The target is chlorite dismutase from Metallosphaera.

Target sequence: MEAYVFWHRRDPRVEREEYEKYLVRFHESFHRVKVHGFLFSTSYRVSGVTWMPPGDVYEDWYFIEDSGALDRLIEAVERDTRSVHDEVASLSLEGKGTLLALKAGQFIKQRRDVVTWFPKPRGVPYEKFYASLQVKGSLWRRLLALGPSPEFCMVNLEGIAMPSSIHVEREMVFPIP

Starting minibinder sequence: MEEDEEEERREELMKEMDELMDKLFKKYGISEELQKRVKSVFRFFLFLSRWFSKLSEEQAKKIVKRFVETFVKDEELR

Predicted complex (target, then binder):
């Protein structure tokens, strides 16, 4: 299982409620098209993302079997929702993203949770590093360096204490509870 | 029309980024399977960026170059 994670910032000229309505409609379109290899998506309002400028930051996760599903998603969504696409593009100011692979645990749906982002310590082999981790929730590793996130993250209710970690607090926007 | 011009700009950008990725893939000897994977992720990033970001062409080119170069380094460490 992989996930593409995308951070974006609401244009402050757009009301939060309006932005989140479009965000929900955008994610609903992904689920309507029923693309092979796409599992589901989530969106959160977040705080503590140090690689994003200050403002209302959102964090979207697209859960997939593999990266091939991403091409199928583009084709299906563009065919079905082209006008919605243009409207949303005028509401956002910045985007960054990264590809993650699930290394341990499982996704657990929570209205509120914490993502702890952290690096592997220098000089520690990956095998030893994995053996030293106590996984609570899900453990993910960055596969591609398209975004500025640390190499690892763990998603759970309360976060974990890690040296040099960045804690991102999240509140779910999509799916609608 | 403004929509047609926007679409033409996006198509040209996609072609330029694809060509840049091919140059980098050839330079670093990236397997065909891995090339497909990297291209899929990059296309999805640009797709989302059209909806949630306004990237300049210069910013997009820098992102692609960093993307491929960092990915190559991570692959060598695995």
């Amino acid at each position: 299982m992989e996930a593409y994670v995308f951070w974006h910032r609401r244009d402050p000229r757009v009301e939060r409620e309006e932005y989140e309505k479009y965000l929900v409609r955008f994610h609903e379109s992904f689920h309507r098209v029923k693309v092979h290899g796409f599992l589901f998506s989530t969106s959160y309002r977040v705080s503590g993302v140090t690689w994003m400028p200050p403002g209302d930051v959102y964090e979207d996760w697209y859960f997939i079997e593999d990266s091939g599903a991403l091409d199928r998603l583009i084709e299906a969504v563009e065919r079905d929702t082209r006008s919605v696409h243009d409207e949303v593009a005028s509401l956002s100011l910045e985007g960054k993203g990264t590809l993650l692979a699930l290394k341990a645990g499982q996704f657990i749906k929570q209205r509120r949770d914490v993502v702890t982002w952290f690096p592997k310590p220098r000089g520690v082999p990956y095998e030893k590093f994995y053996a030293s981790l106590q996984v609570k929730g899900s453990l993910w590793r960055r596969l591609l360096a398209l975004g500025p996130s640390p190499e690892f993250c763990m998603v759970n209710l309360e976060g974990i204490a890690m040296p040099s970690s960045i804690h991102v607090e999240r509140e779910m926007v999509f799916p609608i509870p | 029309m403004e929509e047609d011009e926007e679409e033409e700009r996006r198509e040209e950008l996609m072609k330029e980024m694809d060509e840049l990725m091919d140059k980098l893939f050839k330079k670093y000897g990236i397997s065909e399977e891995l090339q497909k994977r990297v291209k899929s992720v990059f296309r999805f990033f640009l797709f989302l960026s059209r909806w949630f970001s306004k990237l300049s062409e210069e910013q997009a080119k820098k992102i692609v170059k960093r993307f491929v170069e960092t990915f190559v380094k991570d692959e060598e460490l695995r």

All structures and effects on binding described here are computed, and none has been tested by experiment.

In the first trial, the binder variant Trp51His/Thr70His brings a gain in predicted affinity. Trp51, on helix 2, lies against the target's Phe26, Val84, His85 and Val88 and forms hydrogen bonds with His85 and Ala89. The smaller histidine keeps only the packing on Phe26 and His85, while binder Phe47 also reaches Phe26. On helix 3, Thr70 touches the target's Ala145, but His70 finds no lasting partner. The contacts do not readily explain the gain, and neither mutation can be credited alone. Both enter the parent sequence, the best design so far, on which the next trial is built and judged.

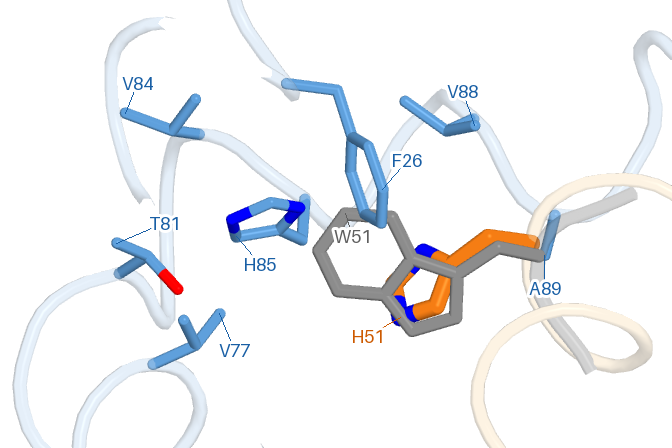
Trp51His near target Phe26, His85 and Val88, with the old side chain in gray, the new one in orange and target residues in blue. Throughout, dashed lines are the polar contacts of just the one model drawn; the text follows the consensus of the predictions, so the two can differ.

For Phe44Asp/Leu48Lys, the predicted verdict on binding is strongly unfavorable. In the parent, Phe44 sits among the target's Tyr4, Phe30, Tyr62, Leu70, Leu73 and Ile74, and Leu48, a helical turn away, meets Tyr4, Phe6, Phe26 and Tyr62. The variant cannot be placed on the target with confidence. Charged groups probably pay too much for shedding water on this nonpolar surface, and the pair is discarded.

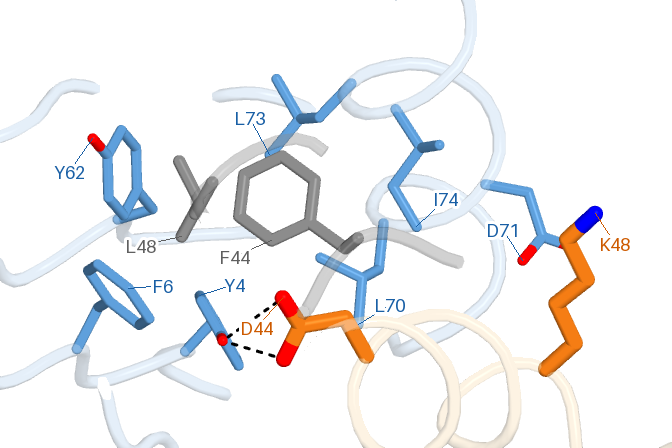
Phe44Asp/Leu48Lys with target Tyr4, Phe6, Tyr62, Leu70 and Ile74.

Under Phe67Lys, predicted affinity for the target goes up. Phe67, on helix 3, rests on the target's loop residue Leu146, whereas lysine only grazes Leu146 and Glu94. Binder Val38 and Phe42 now pack against Leu146 instead. A flexible side chain that is comfortable in water may leave this leucine free to settle against helix 2. Lys67 joins the parent sequence.

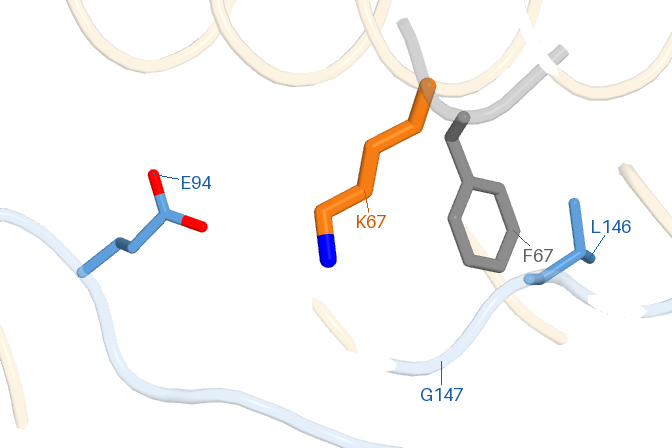
Phe67Lys beside target Glu94 and Leu146.

Against the target, Ser40His/Phe45Tyr is expected to make a better binder. Ser40, on helix 2, touches the target's Ser67 and hydrogen-bonds to Asp71. Histidine packs against Ser67, Gly68 and Asp71, forming hydrogen bonds to the Ser67 side chain and the backbone of Ser67 and Gly68. Tyr45 preserves the phenylalanine's packing on target Phe6 and Gly95 and adds a hydrogen bond to the Gly95 backbone. Binder Val41 loses touch with target Tyr4. The added polar bonds plausibly account for the gain, though the share of each mutation is unknown. Both are carried forward.

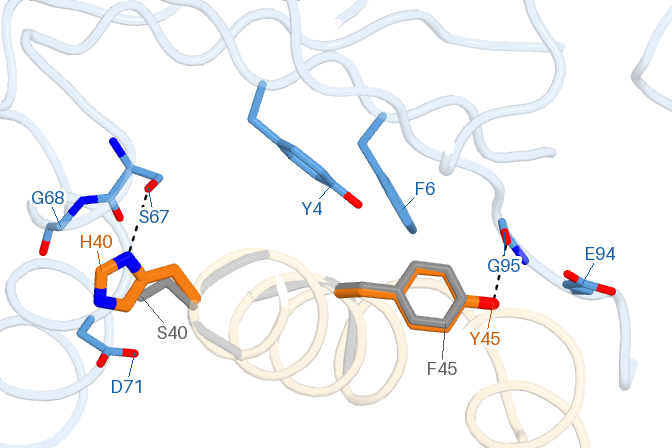
Ser40His/Phe45Tyr with target Phe6, Ser67, Gly68, Asp71 and Gly95.

The model suggests that Lys67Ile leaves affinity far lower than before. Isoleucine restores direct packing on the target's Leu146, but binder Val38 loses its contact with that residue. Binder His51 gains packing on target Tyr22. As with the original phenylalanine, a hydrophobic group at 67 may compete with helix 2 for Leu146, although so small a rearrangement hardly explains the size of the loss. The parent keeps lysine.

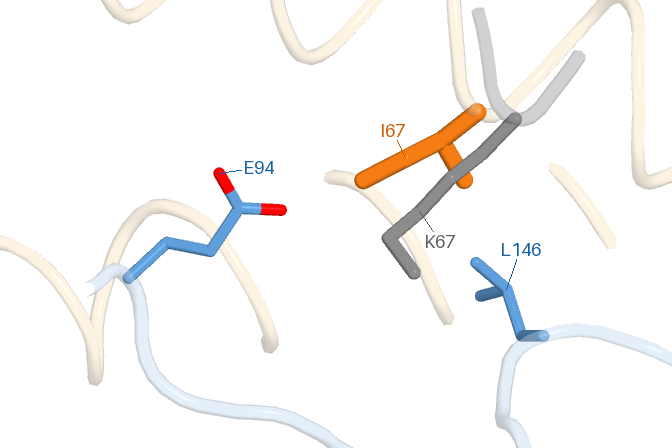
Lys67Ile beside target Glu94 and Leu146.

The Phe52Gln/Lys67Ile variant shows greatly reduced binding in the prediction. Phe52, at the end of helix 2, nestles among the target's Phe6, His8, Tyr22, Leu23 and Phe26. Glutamine leaves this site for the loop from Ser92 to Gly95, where it makes hydrogen bonds, and Ile67 has no stable contact. The binder shifts, breaking the hydrogen bond from its His51 to target Tyr22 and the packing of its Val38 on Leu146. Since Lys67Ile is already costly alone, the role of glutamine is uncertain. Neither is kept.

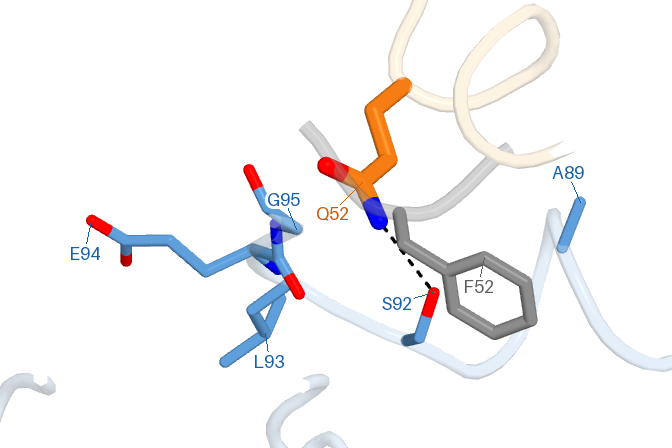
Phe52Gln near target Ser92, Leu93, Glu94 and Gly95, with the old binder laid onto the new pose.

The next trial, Phe52Tyr/Ile63Asn, gives a loss in predicted affinity. Tyrosine keeps the phenylalanine's packing and adds hydrogen bonds with the target's Asp60 and Ser92. On helix 3, Asn63 replaces the isoleucine's packing on target Glu94 with a hydrogen bond. Meanwhile, binder Arg66 loses its salt bridge to Glu94, and binder Tyr45 and Phe47 lose packing on Gly95 and Phe26, respectively. The new hydrogen bonds apparently fail to repay these losses, and the parent stands.

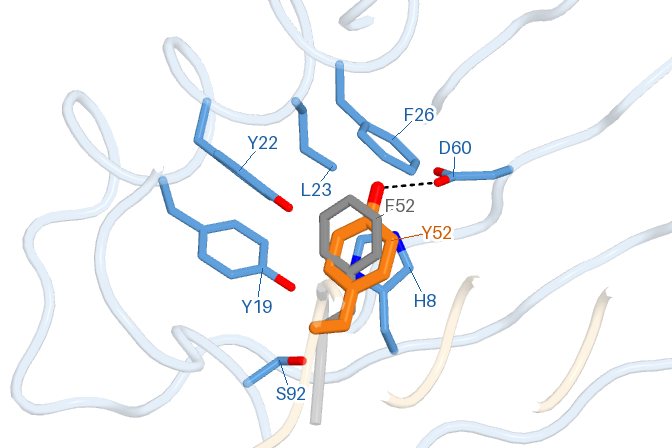
Phe52Tyr with target His8, Tyr22, Phe26, Asp60 and Ser92.

Looking at Lys67Ile/Phe71Tyr, the computed verdict on binding is unfavorable. Phe71, on helix 3, covers the target's Leu144 and Leu146, but tyrosine holds only Leu144. Ile67 takes up Leu146, which binder Val38 and Phe42 both release, and binder Arg37 trades its salt bridge to target Glu2 for packing on Leu99 and Leu144. The loss is milder than with Lys67Ile alone, so it cannot be pinned on tyrosine. The pair is set aside.

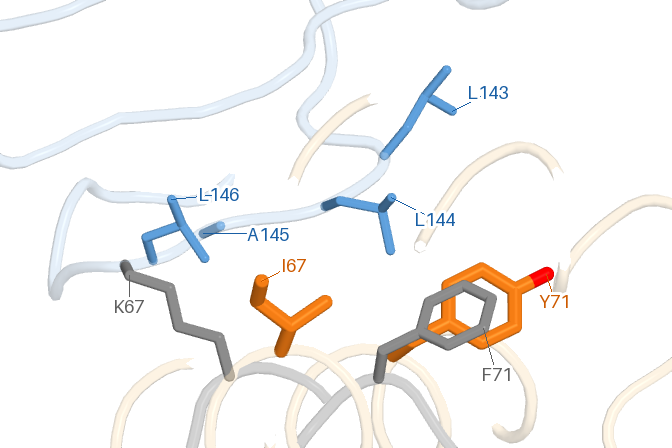
Lys67Ile/Phe71Tyr beside target Leu143 to Leu146, with the old binder laid onto the new pose.

With Phe52Gln/Phe71Tyr, modeled affinity goes down sharply. Tyr71 here retains both target leucines, Leu144 and Leu146. Gln52 still touches the target's Phe6 and Phe26, and its backbone bonds to Ser92, but the packing on His8, Tyr22 and Leu23 is gone, as is the hydrogen bond from binder His51 to Tyr22. A slender polar amide probably fills this site poorly compared with an aromatic ring. That makes Gln52 the likelier cause, though it is not tested alone, and both phenylalanines stay.

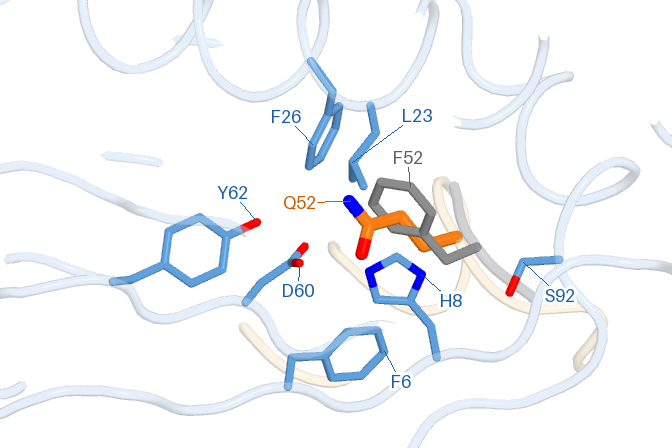
Phe52Gln among target Phe6, His8, Leu23, Phe26 and Ser92.

Arg43Lys is predicted to make an essentially unchanged binder. Arg43, on helix 2, forms a salt bridge with the target's Asp71, while the shorter lysine only brushes Asp71 and Ile74. This bridge seems to add little, perhaps because water competes for both charges. With nothing gained, arginine remains.

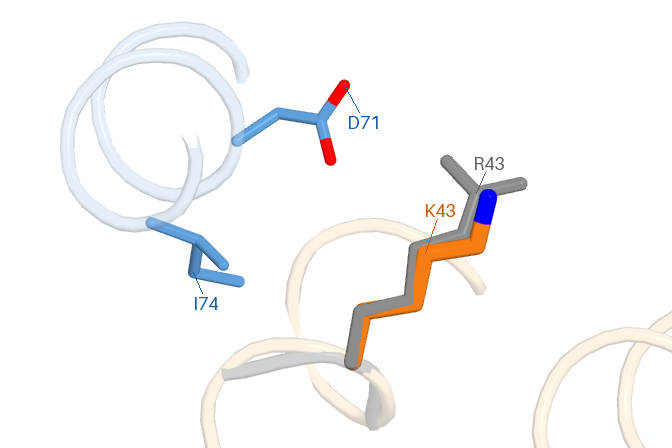
Arg43Lys beside target Asp71 and Ile74.

The model suggests that Arg37Lys leaves affinity about where it was. Either side chain at this helix 2 position forms a salt bridge with the target's Glu2. Nearby, binder Val38 gains target Leu144 as Val41 loses Leu146. The two positive residues appear interchangeable here, and the parent is unchanged.

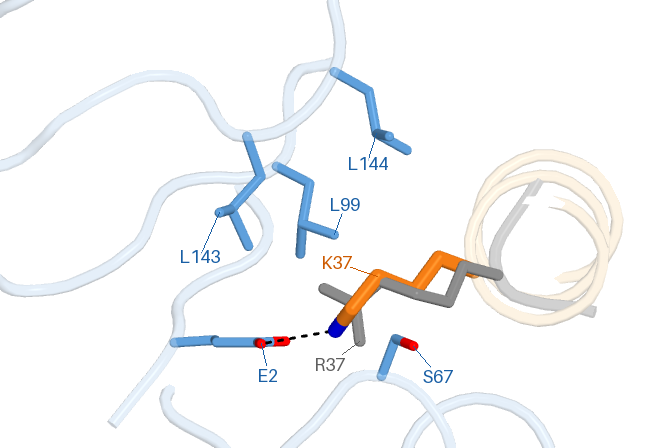
Arg37Lys with target Glu2, Leu99 and Leu144.

The Phe44Leu/Ser53Tyr variant shows much weaker predicted binding. Leucine retains the target's Tyr4, Leu70 and Ile74 but no longer reaches Phe30, Tyr62 or Leu73, and binder Phe47 slips off Phe26 and Phe30. In the loop after helix 2, Ser53 hydrogen-bonds to the backbone of target Leu93, whereas tyrosine lies along Leu93 to Gly95 and bonds to the Gly95 backbone. An underfilled pocket at 44 is the more plausible cause, suggesting that hydrophobicity needs sufficient size and the appropriate shape. Both mutations are dropped.

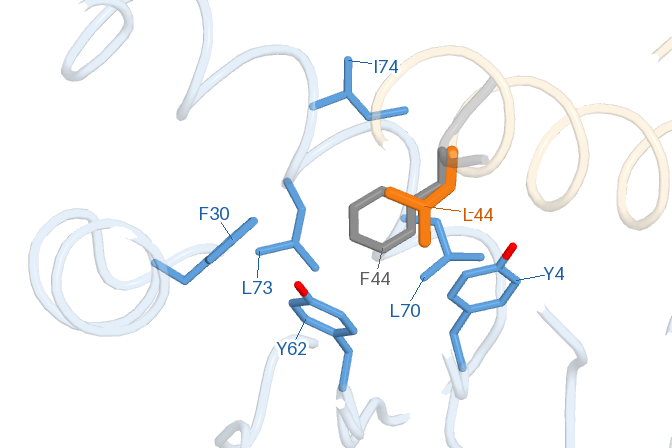
Phe44Leu among target Tyr4, Phe30, Tyr62, Leu70, Leu73 and Ile74.

Arg10Tyr comes out roughly level in predicted affinity. Arg10, on helix 1, pairs with the target's Glu78, which tyrosine scarcely touches, and binder Glu7 now lies near that like charge. The salt bridge appears dispensable, possibly because binder Arg50 also pairs with Glu78. The parent retains Arg10.

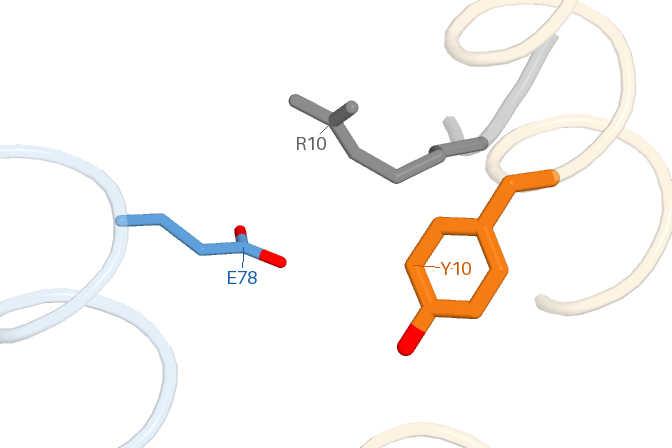
Arg10Tyr beside target Glu78.

For Leu48Arg, the modeled verdict on binding is strongly unfavorable. Arginine keeps the leucine's packing on the target's Phe6 and Phe26, gives up Tyr4, hydrogen-bonds to His8 and Tyr62, and forms a salt bridge with Asp60. The binder shifts, however: its Phe44 leaves target Phe30, His51 loses its bond to Tyr22, and Arg50 switches from Glu78 to Asp86. Even with polar partners available, a long charged side chain seems too disruptive in this hydrophobic center. Leu48 stays.

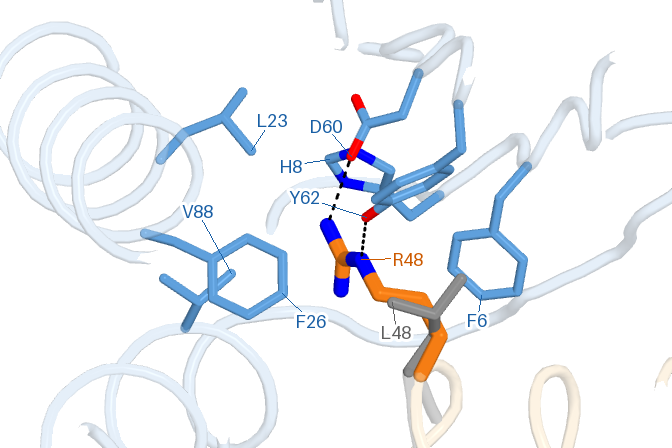
Leu48Arg with target Phe6, His8, Phe26, Asp60 and Tyr62.

Under Phe44Tyr/Phe47Met, predicted affinity holds about steady. Tyr44 reproduces all the packing of phenylalanine, consistent with a pocket that favors an aromatic ring. Its helix 2 neighbor Phe47 spans the target's Phe26, Phe30, Ile74, Val77 and Glu78, of which methionine keeps Phe26 and Ile74. Binder Ser53 gains a hydrogen bond to the backbone of target Gly95. The pair is tolerated, though opposing effects could be canceling, and it is not adopted.

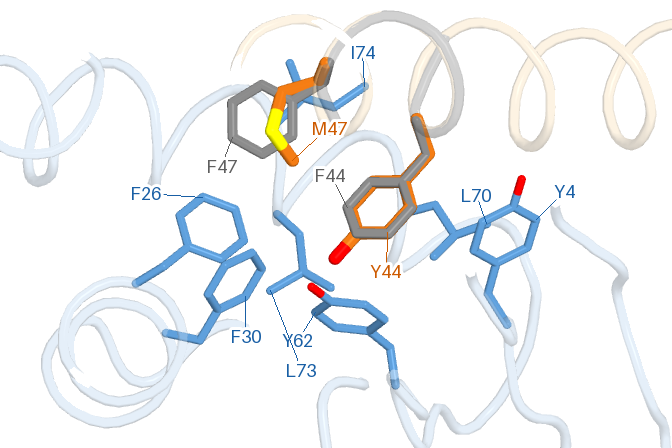
Phe44Tyr/Phe47Met with target Tyr4, Phe26, Phe30, Tyr62 and Ile74.

Against the target, Phe47Val/Ser53Trp is expected to make a worse binder. Valine touches the target's Ile74 and Val77, and its backbone bonds to His85, but it falls short of Phe26 and Phe30. Trp53 gives up the serine's hydrogen bond to target Leu93 without finding a lasting contact. Binder Phe44 and Phe52 also lose packing on Phe30 and Phe6, respectively. Valine may lack the reach that methionine retains, but tryptophan could share the blame. The parent is kept.

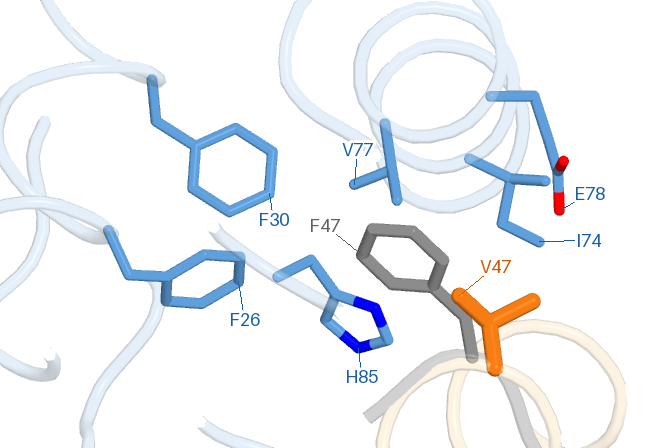
Phe47Val with target Phe26, Phe30, Ile74, Val77 and His85.

The model suggests that Arg9Lys/Arg37Lys leaves affinity much as it was. Position 9, on helix 1, has no persistent target contact with either residue. Lys37 again preserves the salt bridge to the target's Glu2 and here also touches Leu99, while binder Val41 loses Leu146. These charge-preserving mutations seem to matter little and are not carried forward.

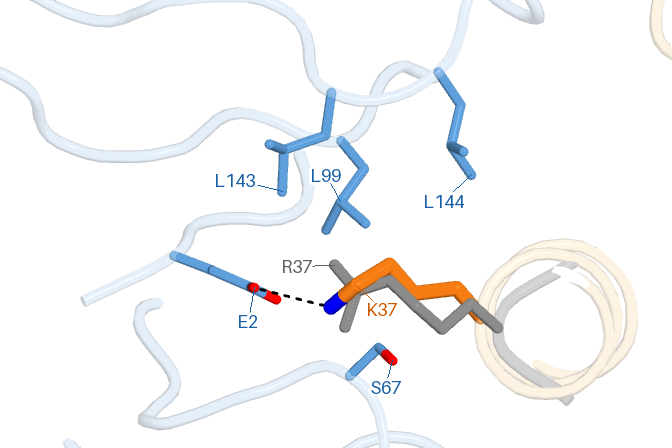
Arg37Lys with target Glu2, Ser67 and Leu99.

The best design is therefore the parent sequence established in the fourth trial, carrying Ser40His/Phe45Tyr/Trp51His/Phe67Lys/Thr70His. It is predicted to bind far better than the starting design, with a confidently modeled interface.

Final sequence: MEEDEEEERREELMKEMDELMDKLFKKYGISEELQKRVKHVFRFYLFLSRHFSKLSEEQAKKIVKRKVEHFVKDEELR

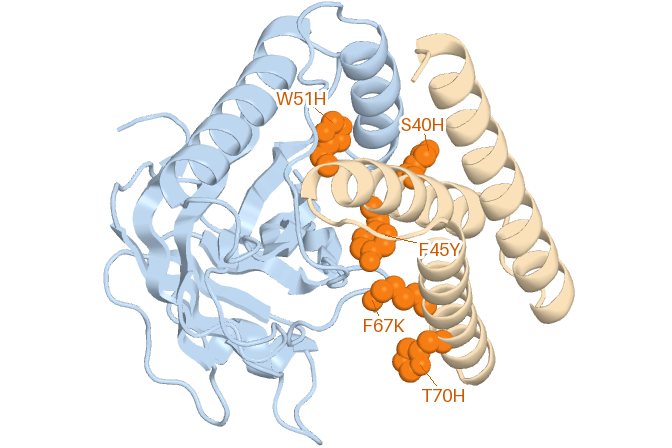
The whole final complex, with the target in pale blue, the binder in pale orange and the side chains that differ from the start as orange spheres.

The predictions favor a binder whose helix 2 fills the target's hydrophobic surface around Tyr4, Phe6, Phe26, Phe30, Tyr62 and Ile74. Binder positions 44, 47, 48 and 52 carry this interface, with an aromatic ring at 44, a large nonpolar side chain at 47, leucine at 48 and phenylalanine at 52. Around them, the favored design has His40 and Tyr45 bonding to the target's backbone and His51 against target Tyr22 and Phe26, though each of these arrived with a second mutation. Lysine is preferred at 67, apparently leaving target Leu146 to binder Val38, Val41, Phe42 and Phe71. The salt bridges from binder positions 10 and 43 appear expendable, and either arginine or lysine serves at 37. The predictions argue against charge in the hydrophobic center, especially at 48, and against phenylalanine or isoleucine at 67. Less directly, they discourage small side chains at 44 and 47, glutamine at 52 and bulky rings at 53, as well as hydrogen bonds gained at the expense of central packing.